The surface this nanobody covers on a Bacteroidota lumazine-binding protein consists of an N-terminal helix and a neighbouring β-strand. The helix presents a mix of charged, polar and aliphatic side chains, while the strand offers backbone groups for hydrogen bonding.

The target sequence is: MKTTKEDSLAITQALEDYYFKGIYEGDTDKLRKVLNPGTLLFADIKGQPYFKTLDQYLDGVANRQSPKDSGKPFKGTVISVEVINTIAVAKVHVKMYEFNYDELLSFHKIDNRWMMVNKMFTDVSE

The starting nanobody is: DVQLVESGGGLVQPGGSLRLSCAASESTLSPYGIAWYRQGPGEQRELVAVIYSGGGTDYADSVKGRFTISRDNAKNMVYLLMSNLRPEDTAVYYCNRGPSGPWGQGTQVTVSS

Numbering is sequential along each chain and follows no antibody scheme. Every structure and change in binding here comes from a computational model's assessment of each variant's interface, with nothing measured.

At the start, the binder's CDR1 meets target Glu16 through Tyr32 and the backbone of Gly33, and Arg97 in CDR3 forms salt bridges with target Glu16 and Asp17. In CDR2, Tyr52 hydrogen-bonds to target Ser8 and rests against target Val78, whose backbone bonds to the binder's Ser53 and Gly54. Framework residues Leu47, Asp58 and Tyr59 gather around target Lys5. This design is the first reference, the running best against which each round is judged.

The first round makes p.Gly56Thr in CDR2, which is predicted to destabilize the complex. The glycine only grazes target Ile79, and with threonine there the nanobody cannot be placed reliably. A β-branched residue restricts a loop much more than glycine does, but there are no trustworthy new contacts to show whether that is the cause.

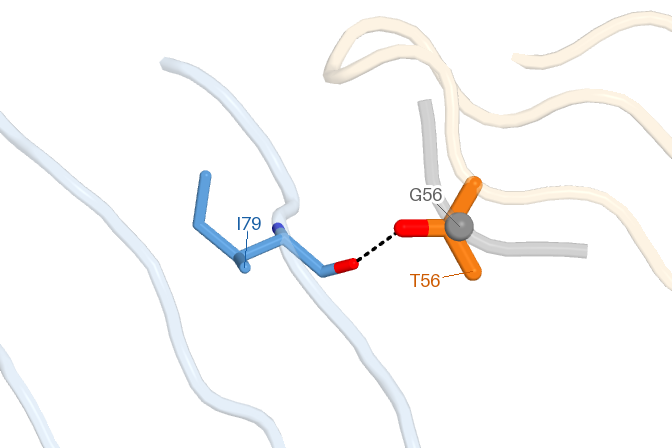
The binder's p.Gly56Thr edit beside target Ile79, with the old side chain in gray, the new one in orange and the target in blue. Here and below, any dashes link polar atoms that lie close in one sampled model; some don't hold up in repeat predictions, and the text doesn't count them.

In CDR3, p.Gly101Ser is predicted to stabilize the complex. Gly101 has no consistent partner, whereas serine hydrogen-bonds to Gln13 on the target helix. The binder's Ser100 also gains a bond to Gln13, and framework Tyr37 settles against target Leu9. A glutamine amide both donates and accepts hydrogen bonds, so a small polar neighbour plausibly suits it. Ser101 enters the reference.

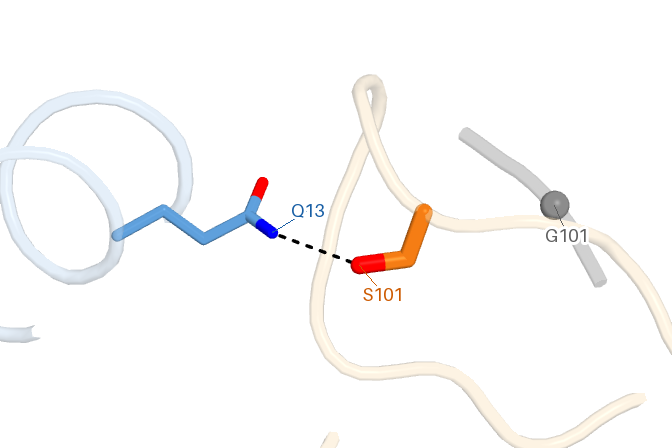
The p.Gly101Ser edit with target Gln13.

With p.Pro99Met, in the same loop, the prediction is a strongly destabilized complex. Proline lightly brushes target Ala10 and Gln13; methionine keeps only the faint Gln13 contact, and the binder's Tyr37 leaves target Leu9. So little direct contact changes that I suspect the cost lies in losing the proline ring's restraint on the loop. Pro99 stays.

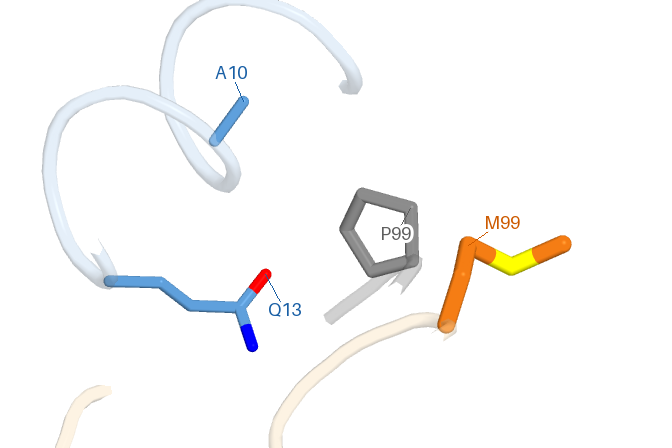
Target Ala10 and Gln13 alongside p.Pro99Met.

The CDR1 edit p.Gly33Ala leaves predicted stability about where it was. The hydrogen bond to target Glu16 comes from the backbone, so alanine makes it just as glycine does. The binder's Tyr37 again loses target Leu9, which suggests that this loss alone does not explain the methionine result. The reference is unchanged.

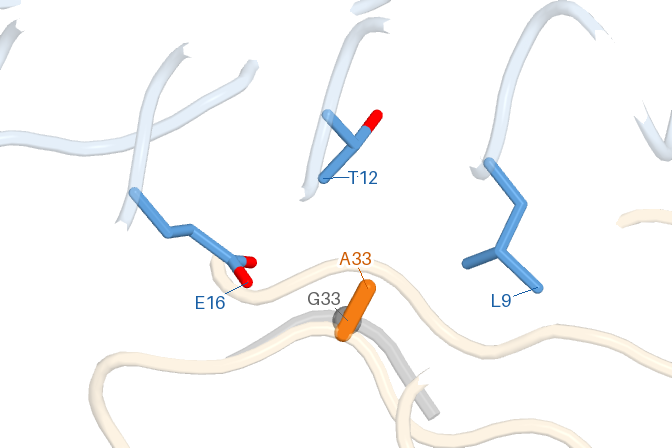
The p.Gly33Ala edit among target Leu9, Thr12 and Glu16.

The next round combines p.Pro31Glu, p.Gly33Ala and p.Gly56Thr, and together they are predicted to stabilize the complex. Binder position 31 skims target Glu16 before and after, and Ala33 keeps the backbone bond to it. Thr56 now hydrogen-bonds to the backbone of target Ile79, where the reference's glycine has no steady contact, and the binder's Tyr52 gains packing against target Thr12.

The added bond to the strand is a tempting explanation. Yet Thr56 alone is unfavourable in the starting design, Ala33 alone is neutral, and Glu31 has no separate test, so the gain belongs to the set in this background. All three are carried forward.

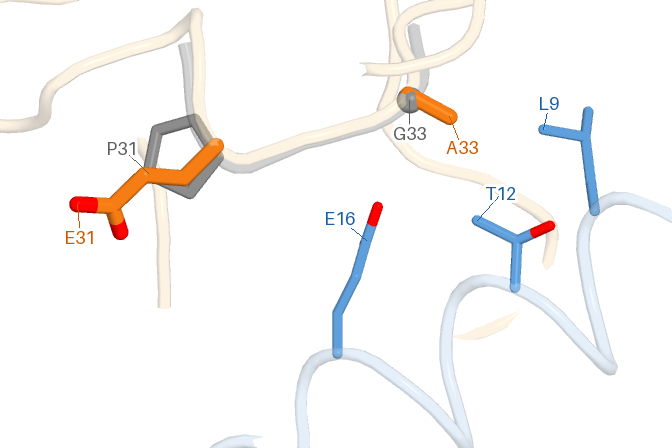
The p.Gly33Ala and p.Pro31Glu edits with target Leu9, Thr12 and Glu16.

Another combination, p.Gly54Ala, p.Tyr59Asp and p.Gly98Gln, is predicted to destabilize the complex severely. In the reference, Gly54 pairs backbone to backbone with target Val78, Tyr59 just reaches target Lys5, and Gly98 lies lightly against target Leu9 and Gln13. The variant has no dependable binding geometry. Either glycine could be sitting where a side chain is hard to fit, but the edits cannot be separated, and none is kept.

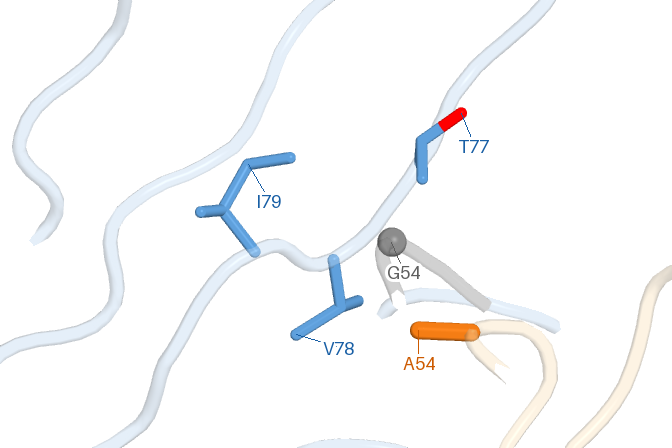
The p.Gly54Ala edit beside target Thr77, Val78 and Ile79.

On its own, p.Gly98Glu brings a large predicted destabilization. Glycine's slight contacts with target Leu9 and Gln13 give way to a complex too uncertain to interpret. There may be little room between loop and helix here, or CDR3 may need backbone angles that glycine adopts easily. Either would also fit the preceding round's glutamine, and Gly98 remains.

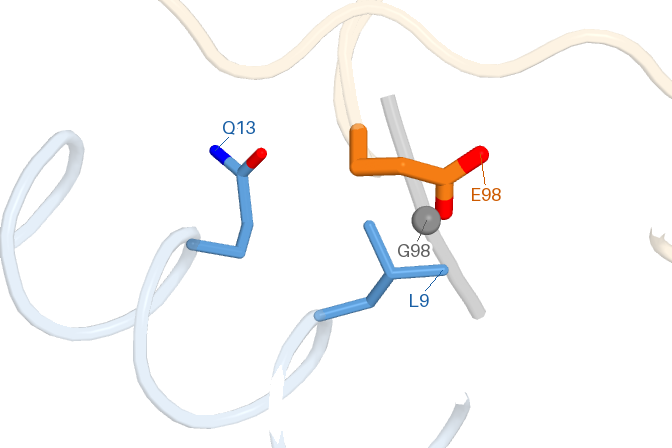
Target Leu9 and Gln13 with p.Gly98Glu.

One residue along, p.Pro99Thr is predicted to destabilize the complex. In the current reference the proline ring sits against target Leu9 and Ala10, a reasonable nonpolar match. Threonine makes no lasting contact, and the backbone of the binder's Ser100 loses its bond to target Gln13. That effect on a neighbour supports the idea that proline shapes the loop, and the edit is dropped.

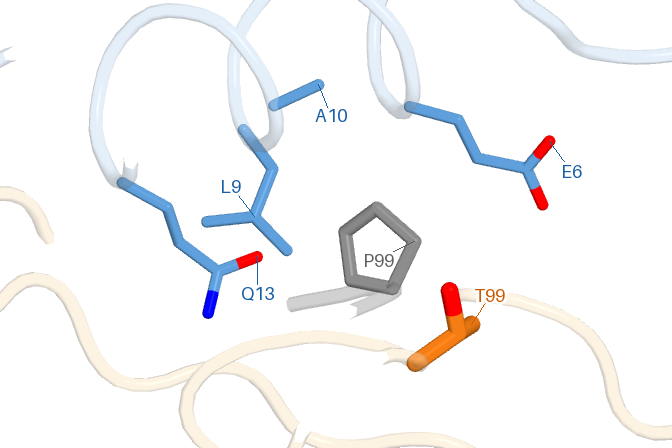
The p.Pro99Thr edit with target Glu6, Leu9, Ala10 and Gln13.

The edit p.Arg97Asn is predicted to destabilize the complex greatly. Arginine's long, positive side chain pairs with target Glu16 and Asp17, while the short, neutral asparagine only grazes target Gln13 and Asp17. Over in CDR2, Ser53, Gly54 and Thr56 all lose their bonds to the target strand. I infer that the salt bridges help position the whole nanobody. The reference keeps Arg97.

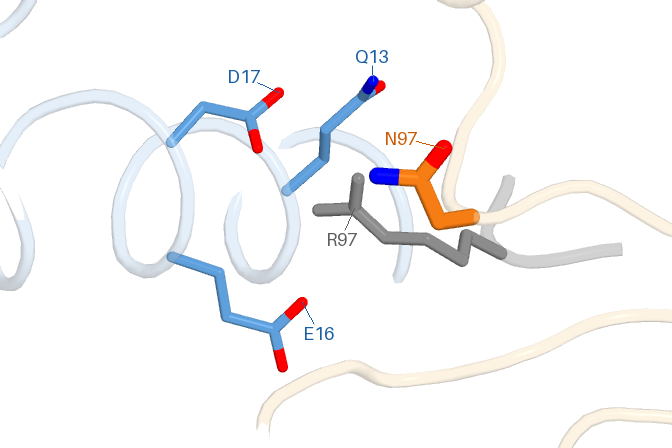
The p.Arg97Asn edit facing target Gln13, Glu16 and Asp17.

For p.Pro99Leu, the model predicts a far less stable complex. Leucine trades proline's contacts with target Leu9 and Ala10 for packing against Gln13, Ala14 and Tyr18, and its backbone bonds to target Asp17. However, the nanobody shifts: its Leu47 leaves target Lys5, and its Tyr52 and Ser53 lose their bonds to target Ser8 and Val78. Like charges also approach, binder Lys64 near target Lys5 and binder Arg97 near target Lys21. The local gains apparently cannot pay for these changes, and proline is retained.

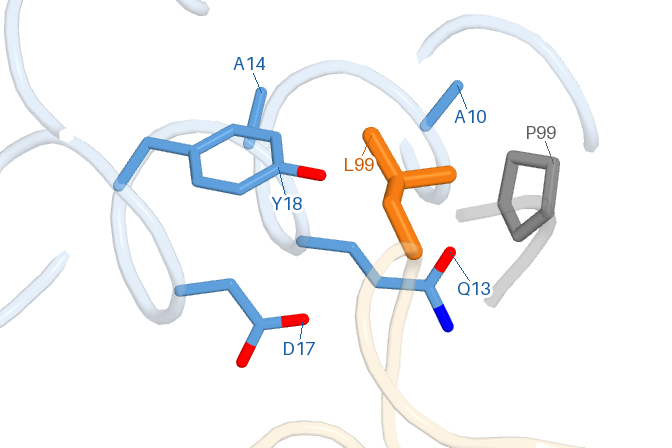
The p.Pro99Leu edit, with the old binder laid onto the new pose, near target Ala10, Gln13, Ala14, Asp17 and Tyr18.

Next door, p.Ser100Arg is predicted neither to stabilize nor to destabilize the complex appreciably. Arginine preserves serine's backbone bond to target Gln13, lies against Gln13 and Tyr18, hydrogen-bonds to that tyrosine and forms a salt bridge with target Asp17. The contacts do not explain the lack of benefit, though ordering and desolvating a long charged side chain has a price. Ser100 stays.

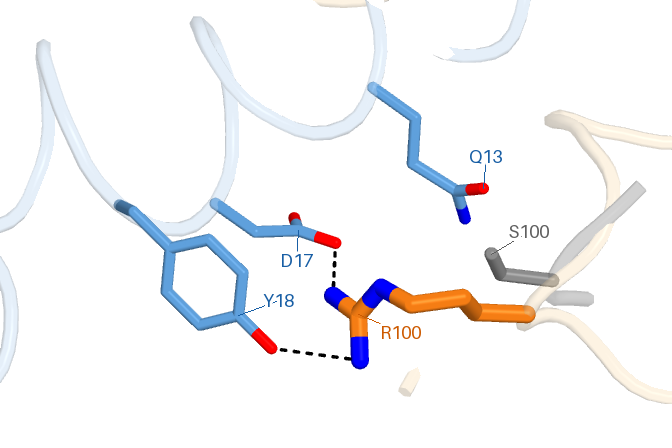
Target Gln13, Asp17 and Tyr18 around p.Ser100Arg.

With p.Arg97Gln, the complex is predicted to be destabilized. Glutamine rests on target Gln13 and still reaches Glu16 and Asp17, but with hydrogen bonds in place of salt bridges. The binder's Ser53, Gly54 and Thr56 again release the strand. The penalty is milder than for asparagine, suggesting that reach recovers part of arginine's contribution and that charge matters too. The edit is not kept.

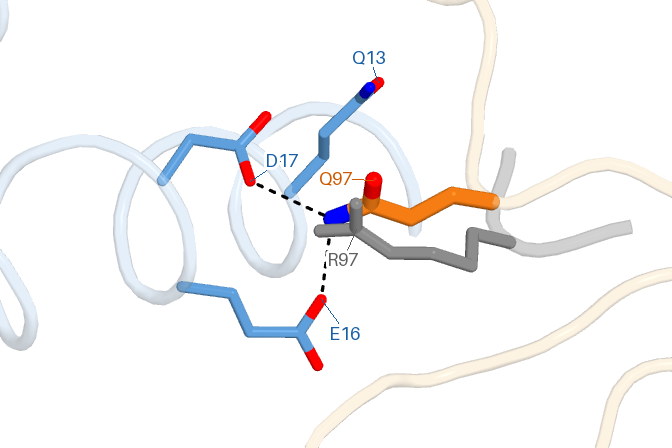
The p.Arg97Gln edit with target Gln13, Glu16 and Asp17.

The edit p.Ser101Ile makes essentially no difference to predicted stability. Serine's bond to target Gln13 disappears, isoleucine just brushes target Asp17, and the nanobody moves. Gln13 now bonds to the binder's Asn96 and Ala33 backbone, while binder Arg97 nears target Lys21. The binder's Leu47, Tyr52 and Ser53 lose their respective interactions with target Lys5, Ser8 and Val78. The new partners for Gln13 may compensate, but this is a different arrangement with no predicted advantage, so Ser101 remains.

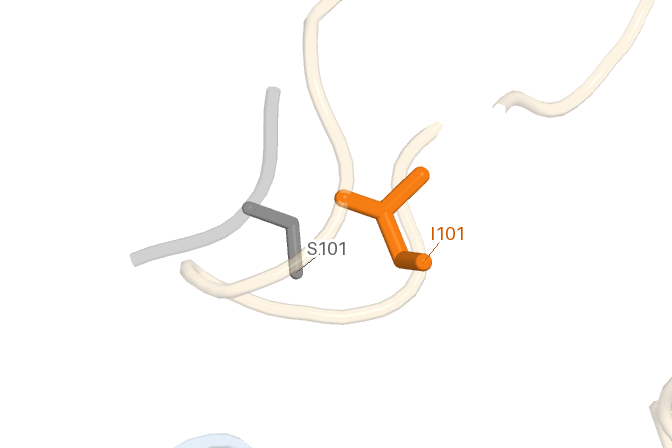
The p.Ser101Ile edit, with the old binder laid onto the new pose and no target residue close enough to draw.

At the start of CDR2, p.Val50Leu is predicted to stabilize the complex. Valine scarcely reaches target Leu9, whereas leucine, one carbon longer, packs against it. The binder's Tyr52 gives up target Thr12 and gains packing along the strand at Val78, Ile79 and Ser80. Filling a small hydrophobic gap probably helps both directly and by reseating the tyrosine. Leu50 joins the reference.

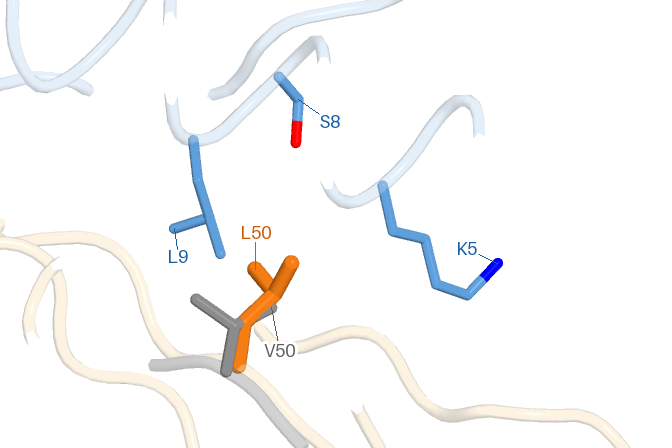
The p.Val50Leu edit beside target Lys5, Ser8 and Leu9.

Together, p.Glu31Lys, p.Ala35Asn and p.Pro99Phe are predicted to destabilize the complex sharply. Beforehand, Glu31 and Pro99 make glancing contacts with target Glu16 and Gln13 respectively, and Ala35 sits against target Leu9. Afterwards no convincing placement emerges. Losing the proline is suspect given the earlier rounds, as is putting a polar amide against leucine, but neither is isolated here. The set is discarded.

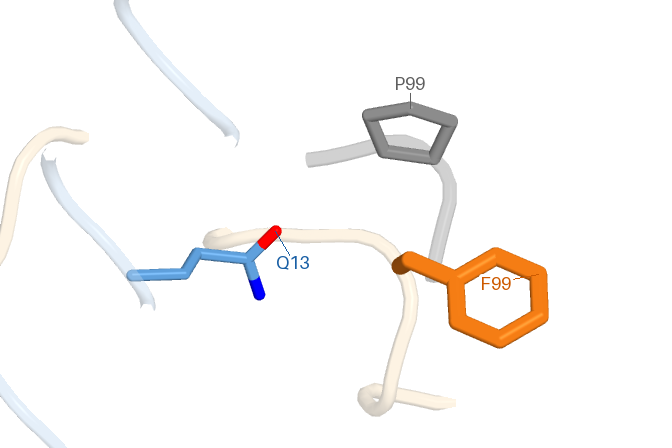
The p.Pro99Phe edit near target Gln13, with the variant laid onto the earlier design's pose.

A round with p.Leu50Ile, p.Arg97Lys and p.Gly98Leu also gives a large predicted destabilization. The edits alter the binder's packing on target Leu9, its salt-bridging residue for Glu16 and Asp17, and its glycine beside Leu9 and Gln13. The variant's position is too uncertain to read contacts from. Lysine keeps the charge and isoleucine the hydrophobicity, so replacing Gly98 may be enough to explain the result, although their different shapes could also matter. The reference stands.

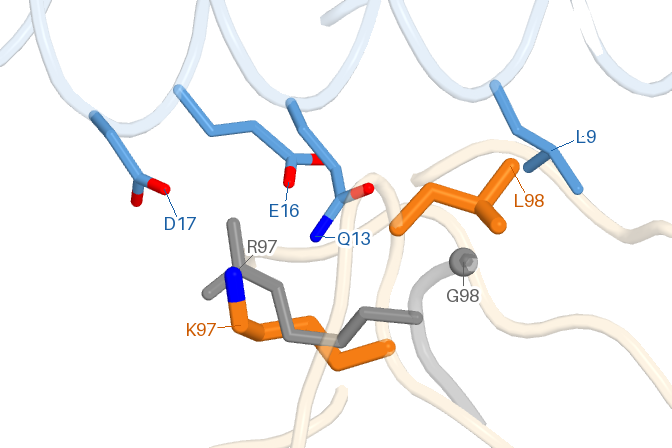
The p.Gly98Leu and p.Arg97Lys edits, with the variant laid onto the earlier design's pose, near target Leu9, Gln13, Glu16 and Asp17.

The best design overall therefore carries p.Pro31Glu, p.Gly33Ala, p.Val50Leu, p.Gly56Thr and p.Gly101Ser. It is predicted to form a much more stable complex than the starting nanobody, and its interface is modelled with confidence.

Its sequence is: DVQLVESGGGLVQPGGSLRLSCAASESTLSEYAIAWYRQGPGEQRELVALIYSGGTTDYADSVKGRFTISRDNAKNMVYLLMSNLRPEDTAVYYCNRGPSSPWGQGTQVTVSS

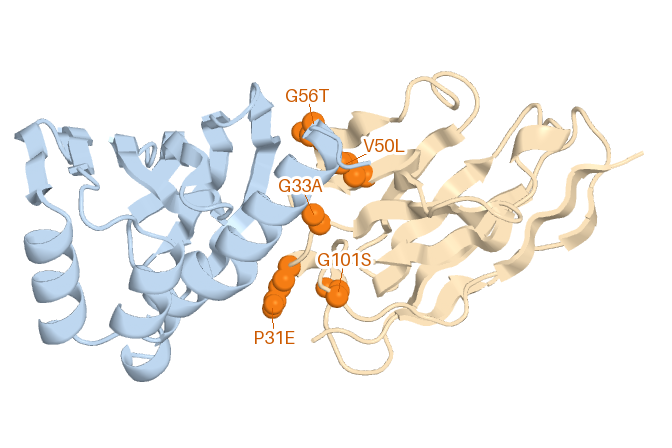
The whole final complex, with the target in pale blue, the binder in pale orange and the side chains that differ from the start as orange spheres.

The predictions favour a binder that holds the helix and strand together. On the helix, they favour arginine at binder position 97 for target Glu16 and Asp17, with CDR1's Tyr32 and Ala33 backbone also meeting Glu16. Target Gln13 suits hydrogen-bonding partners such as Ser100 and Ser101, and larger residues there bring no predicted gain. Target Leu9 suits nonpolar cover from the binder's Ala35, Leu47 and Leu50, while binder Asp58 pairs with target Lys5 and binder Gln44 bonds to the backbone of target Met1.

On the strand, the favoured arrangement lays the binder's aromatic Tyr52 along target Val78 to Val81 and uses small CDR2 residues, Ser53, Gly54 and Thr56, to bond to the target backbone. The changes to avoid, by these predictions, are a shorter neutral residue in place of the binder's Arg97, a sizeable side chain at Gly98, and replacement of Pro99, even by a residue that makes more local contact.